Mutating a nanobody against a bacterial CENP-V/GFA domain-containing protein

The target was a bacterial CENP-V/GFA domain-containing protein, represented by this sequence: MGLTGGCQCGAIRYEVEGDPLTHALCHCIDCRRSAGAPMVAWTMFPTEAIRITGAPTTYASSTHGRRMFCSTCGTGLFYTNDQNLPGITDIQSATFDDPDAVPAQAHVQTADRIGWMENAHELPSFERYPPQD

The starting nanobody, numbered sequentially rather than by an antibody scheme, was: DVQLQESGGGSVQAGGSLTLSCTASGLIRSVLFMGWYRQAPGKERELIATITRQGLTFYKDSVQGRFIITRDNTGDNTKSTVTLQMNRLKPEDTAVYYCNTNDDDGSFLTWGQGTRVTVSS

Every structure and every effect on binding described here was computed, and none was measured.

The first design combined F58L in CDR2 with L109F in CDR3, and it ranked worse than the starting nanobody, which remained the template (the best design so far, on which the next was built). In the template, binder Phe58 lay against target Pro46 and Glu48, while binder Leu109 packed against target Leu85 and Ile88 and made a backbone-to-backbone hydrogen bond with target Asn84. The variant could not be placed reliably on the target, so its contacts were unknown and neither mutation could be singled out.

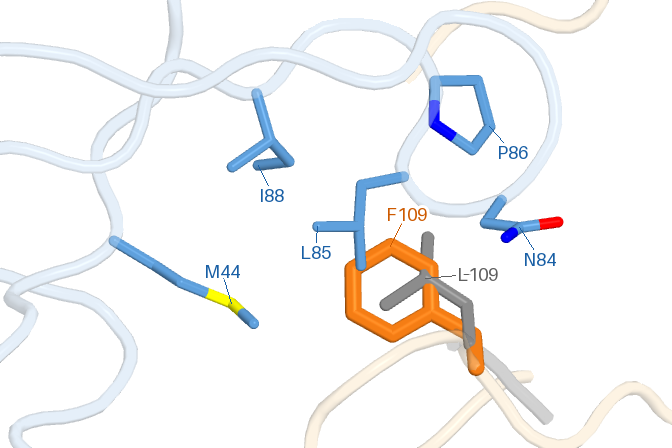
L109F is shown with target Asn84, Leu85, Pro86 and Ile88, with the old side chain in gray, the new one in orange and target residues in blue. The close-ups each come from a single predicted structure, whose polar contacts are dashed; the text counts only contacts that most of the models share.

The second design, F108Y in CDR3, was predicted to be neutral and was not kept. Both phenylalanine and tyrosine rested against Asn84 in a target loop. The shared aromatic ring presumably supplied this contact, with little gained from the added hydroxyl.

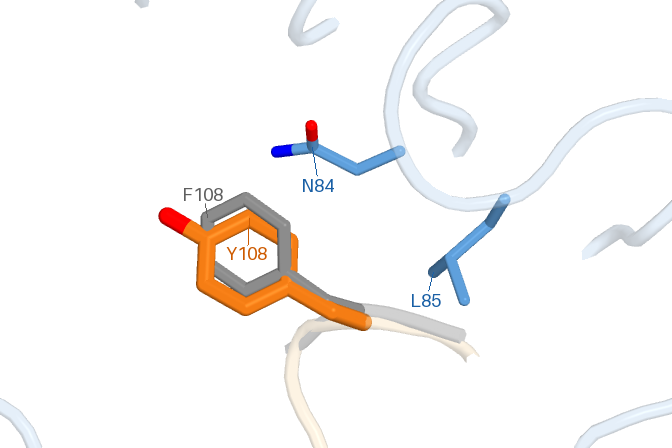
F108Y is shown with target Asn84 and Leu85.

Next, T52D in CDR2 was paired with L109F, and the pair was predicted to be deleterious. Binder Thr52 had packed against target Leu21, but no dependable model of the new complex emerged. A charge beside leucine may be costly to desolvate, and a rigid ring may fit poorly where binder Leu109 met target Leu85 and Ile88. Both designs containing L109F had lost ground, though each carried a second mutation.

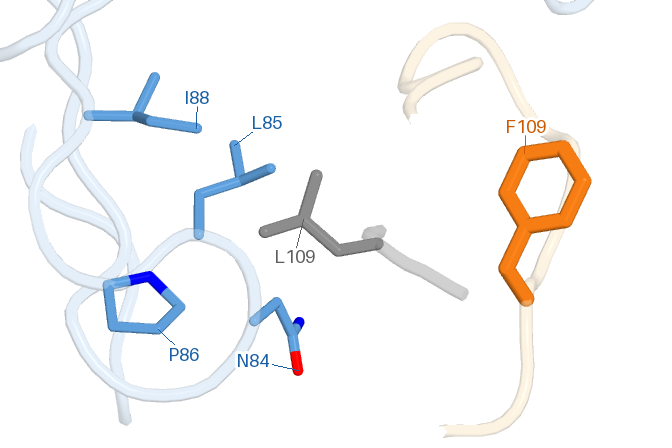
L109F is shown with target Asn84, Leu85, Pro86 and Ile88, with the variant superimposed on the earlier design's pose.

With L32I in CDR1 and S107F in CDR3, the fourth design ranked worse. Binder Leu32 had touched target Thr22 and Gln105, whereas isoleucine reached only Thr22. Phenylalanine at 107 exchanged serine's hydrogen bond to target Gln109 for packing against target Cys26 and Tyr79, and binder Phe108 picked up target Asn81 and Leu85. Meanwhile, binder Asn102 left target Thr22, and the backbone of binder Asp105 lost its bond to Gln109. The added packing apparently did not repay the lost hydrogen bonds, although L32I may have contributed.

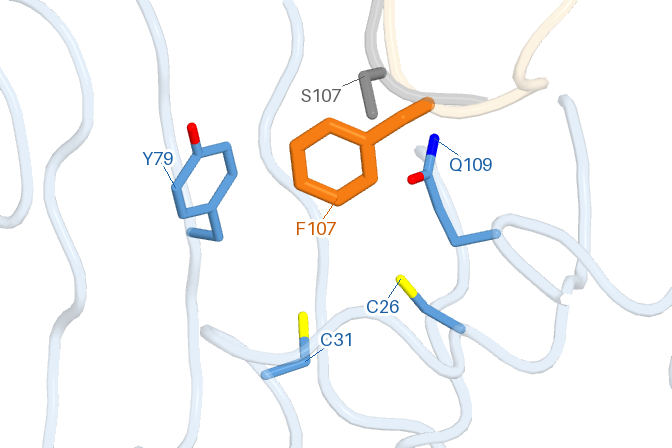
S107F is shown with target Cys26, Tyr79 and Gln109.

The fifth design, still built on the starting nanobody, carried F58L and F108G and was predicted to be deleterious. Leucine at 58 retained target Pro46 but not Glu48, and glycine at 108 only grazed target Asn84 and Leu85. The contact of binder Asn102 with target Thr22 disappeared, as did the hydrogen bond from binder Ser107 to target Gln109. Glycine removes the ring and frees the backbone, which may have loosened CDR3 more widely.

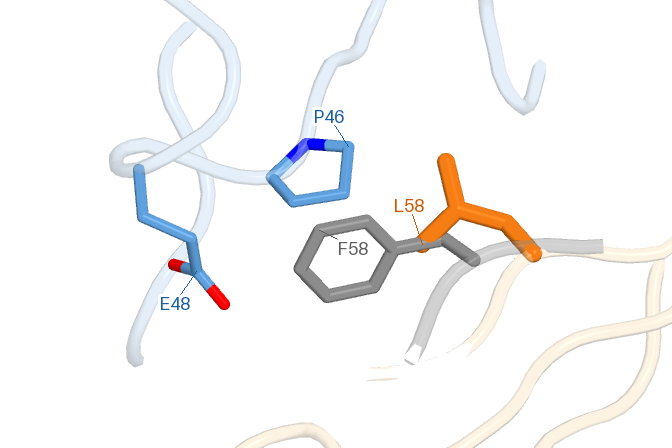
F58L is shown with target Pro46 and Glu48.

The single mutation F58W ranked better, and this design became the template. Tryptophan packed against target Pro46 but gave up phenylalanine's contact with target Glu48, so the contacts alone did not explain the gain. Aromatic faces pack well against proline rings, and the broader indole may have covered Pro46 more fully. That reading also fitted the two poorer designs with leucine here.

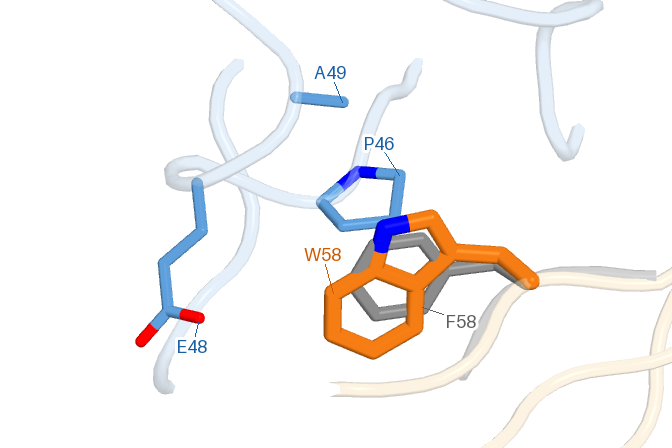
F58W is shown with target Pro46, Glu48 and Ala49.

Adding T52V and F108M to the Trp58 template gave a design that ranked far worse. Beforehand, binder Thr52 had just brushed target Pro20 and Leu21, and binder Phe108 had rested on target Asn84. Afterwards, the binding orientation was too uncertain to interpret. Valine replaces threonine's hydroxyl with a methyl group, and methionine replaces a flat ring with a flexible chain. Either loss could have mattered.

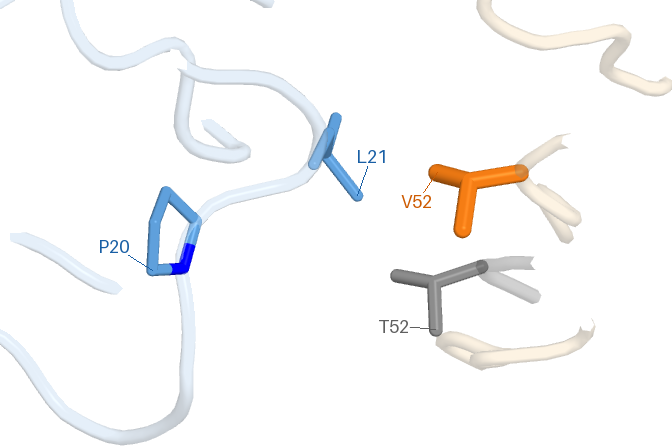
T52V is shown with target Pro20 and Leu21.

The eighth design introduced V31I in CDR1 and L56S in CDR2. The pair was predicted to be beneficial, and both mutations entered the template. Binder Leu56 had pressed a nonpolar side chain against Asp19 in a target loop, whereas serine kept the contact and added a hydrogen bond. A hydroxyl is a natural partner for a carboxylate, making this a plausible source of the gain. Residue 31 had no consistent target contact before or after, but its contribution was not separately tested.

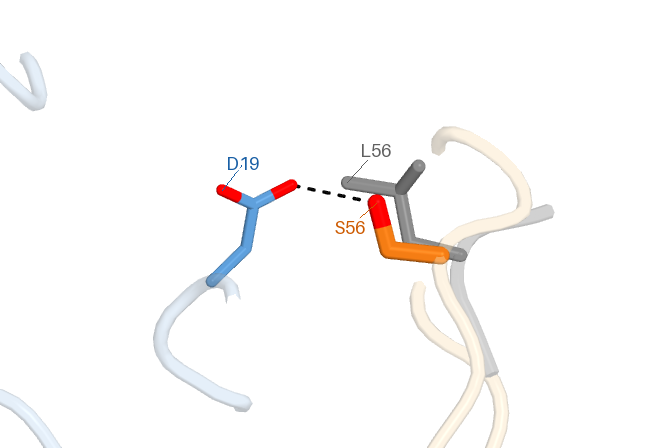
L56S is shown with target Asp19.

T52I and F108L together were predicted to be strongly deleterious. Isoleucine at 52 packed against target Leu21 as threonine had. Leucine at 108, however, lost target Asn84 and found no stable partner, and neighboring binder Leu109 came away from target Leu85 and Ile88. This suggested that a ring at 108 helped seat its neighbor. Still, both severe losses had also removed the Thr52 hydroxyl, so the two positions could not be disentangled.

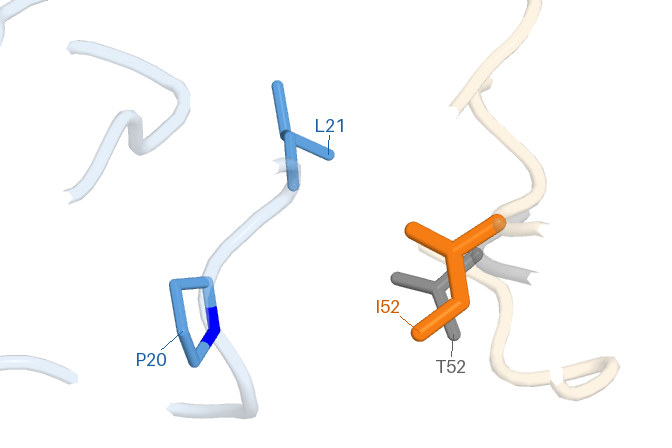
T52I is shown with target Pro20 and Leu21.

The tenth design, D104I in CDR3, ranked level with the template and was set aside. Aspartate had made no lasting contact, while isoleucine reached target Ala24, Gln105 and Ala106. At the same time, binder Leu32 lost target Gln105, and binder Leu109 lost target Leu85 and Ile88. Packing gained in one place seemed to be offset in others.

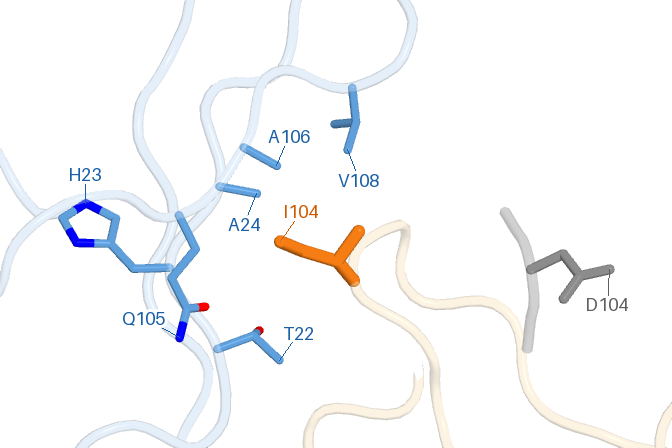
D104I is shown with target Ala24, Gln105 and Ala106, with the old binder superimposed on the new pose.

A design with N102L and D105G, both in CDR3, ranked better and took over as the template. Binder Asn102 had touched target Thr22, and leucine extended this to target Met44, a suitably hydrophobic partner on a strand. Binder Asp105 had hydrogen-bonded to target Gln109, and glycine made such a bond through its backbone, so no side chain was needed for it. Binder Leu32 lost target Gln105. Better nonpolar packing at 102 was a reasonable explanation, though glycine might also have eased the loop into position.

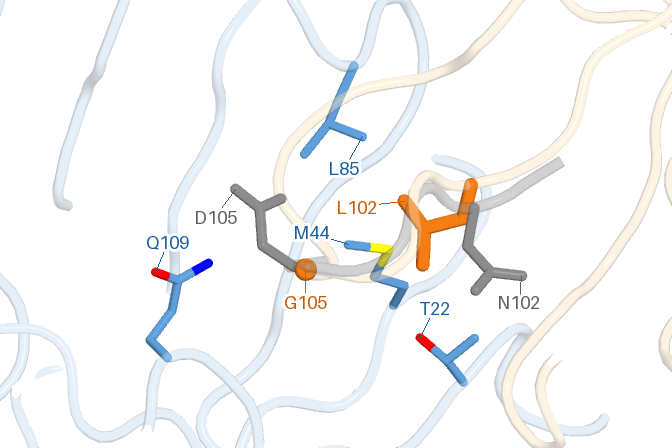
N102L and D105G are shown with target Thr22, Met44 and Gln109.

For S56G in CDR2 combined with G105K in CDR3, the predicted effect was deleterious. Glycine at 56 gave up both the hydrogen bond and the packing with target Asp19. Lysine at 105 merely skimmed target Val108 and Gln109, without the backbone hydrogen bond that glycine had made. Each mutation thus removed a polar contact, and either could have accounted for the decline.

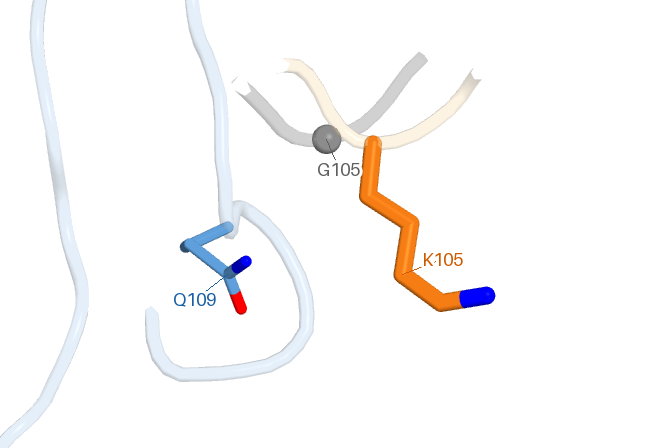
G105K is shown with target Gln109.

D104I, now made on the template containing Leu102 and Gly105, was predicted to be neutral and was not adopted. Aspartate had lightly touched target Val108, and this time isoleucine held no contact. Further along CDR3, binder Ser107 traded its hydrogen bond to target Gln109 for packing against target Asn84. The backbone bond to Asn84 passed from binder Leu109 to Phe108, which now packed against target Pro86 instead of Asn84. The loop seemed to have found a different arrangement of similar merit.

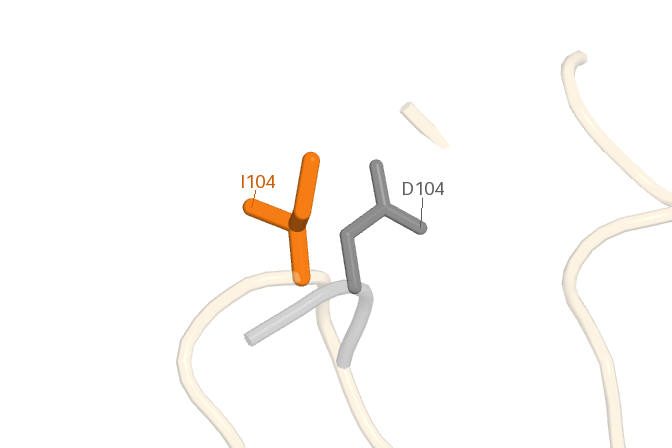
D104I is shown, with no target residue near enough to draw.

On the same template, F108Y ranked neither better nor worse, and phenylalanine stayed. Either ring again lay against target Asn84, supporting the idea that the hydroxyl was tolerated but added nothing.

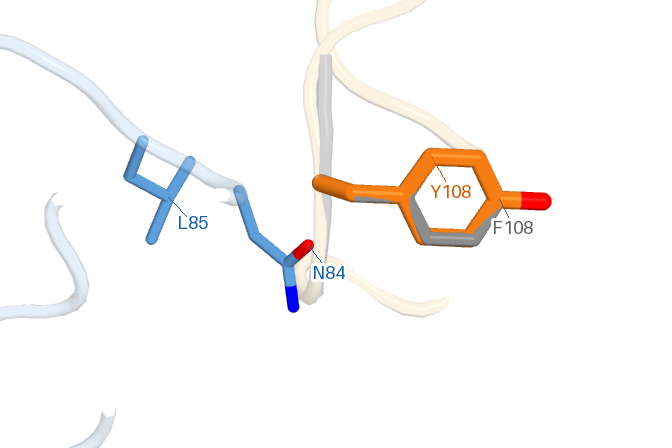
F108Y is shown beside target Asn84 and Leu85.

The fifteenth design, L32N in CDR1, was predicted to be neutral, leaving the template unchanged. Binder Leu32 no longer made a consistent target contact, and asparagine made none either, which probably explained why a polar residue was tolerated.

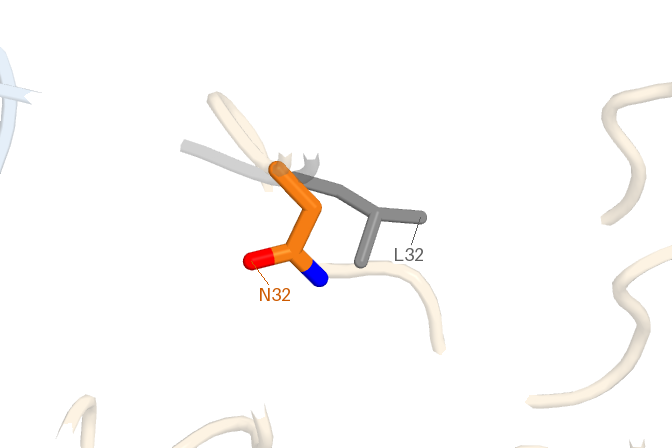
L32N is shown, with no target residue close enough to include.

The best design overall was the eleventh, which carried V31I, L56S, F58W, N102L and D105G. It ranked far better than the starting nanobody, and its interface was predicted with confidence.

Its sequence was: DVQLQESGGGSVQAGGSLTLSCTASGLIRSILFMGWYRQAPGKERELIATITRQGSTWYKDSVQGRFIITRDNTGDNTKSTVTLQMNRLKPEDTAVYYCNTLDDGGSFLTWGQGTRVTVSS

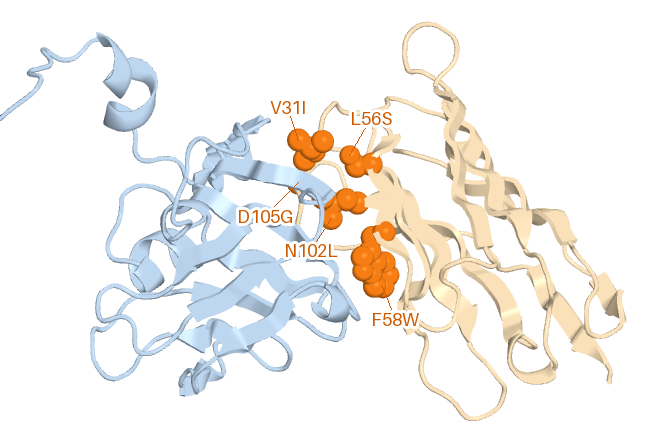
The whole final complex is shown with the target in pale blue, the binder in pale orange and the side chains that differ from the start as orange spheres.

Taken together, the predictions favored nonpolar packing on the target's strands. A large aromatic at binder position 58 suited target Pro46, and F58W was the only gain traced to a single mutation. In the best design, binder Leu102 met target Thr22 and Met44, and binder Ile31 had come to touch target Thr22 and Gln105. Binder Phe33, Leu47 and Thr50 also packed on the strands, binder Tyr37 and Trp111 held target Pro86, and binder Lys60 formed a salt bridge with target Glu48, but none of these was varied.

Against the target's loops, the predictions favored small residues able to hydrogen-bond: binder Ser56 for target Asp19, and binder Ser107 and the Gly105 backbone for target Gln109. They also favored phenylalanine or tyrosine at binder position 108 against target Asn84, leucine at 109 against target Leu85 and Ile88, and threonine at 52. The substitutions tried alone at 32 and 104 made little difference. The changes to avoid, all inferred from paired mutations, were replacing Thr52, removing the ring at 58 or 108 or the hydroxyl at 56, and placing bulkier side chains at 105, 107 or 109.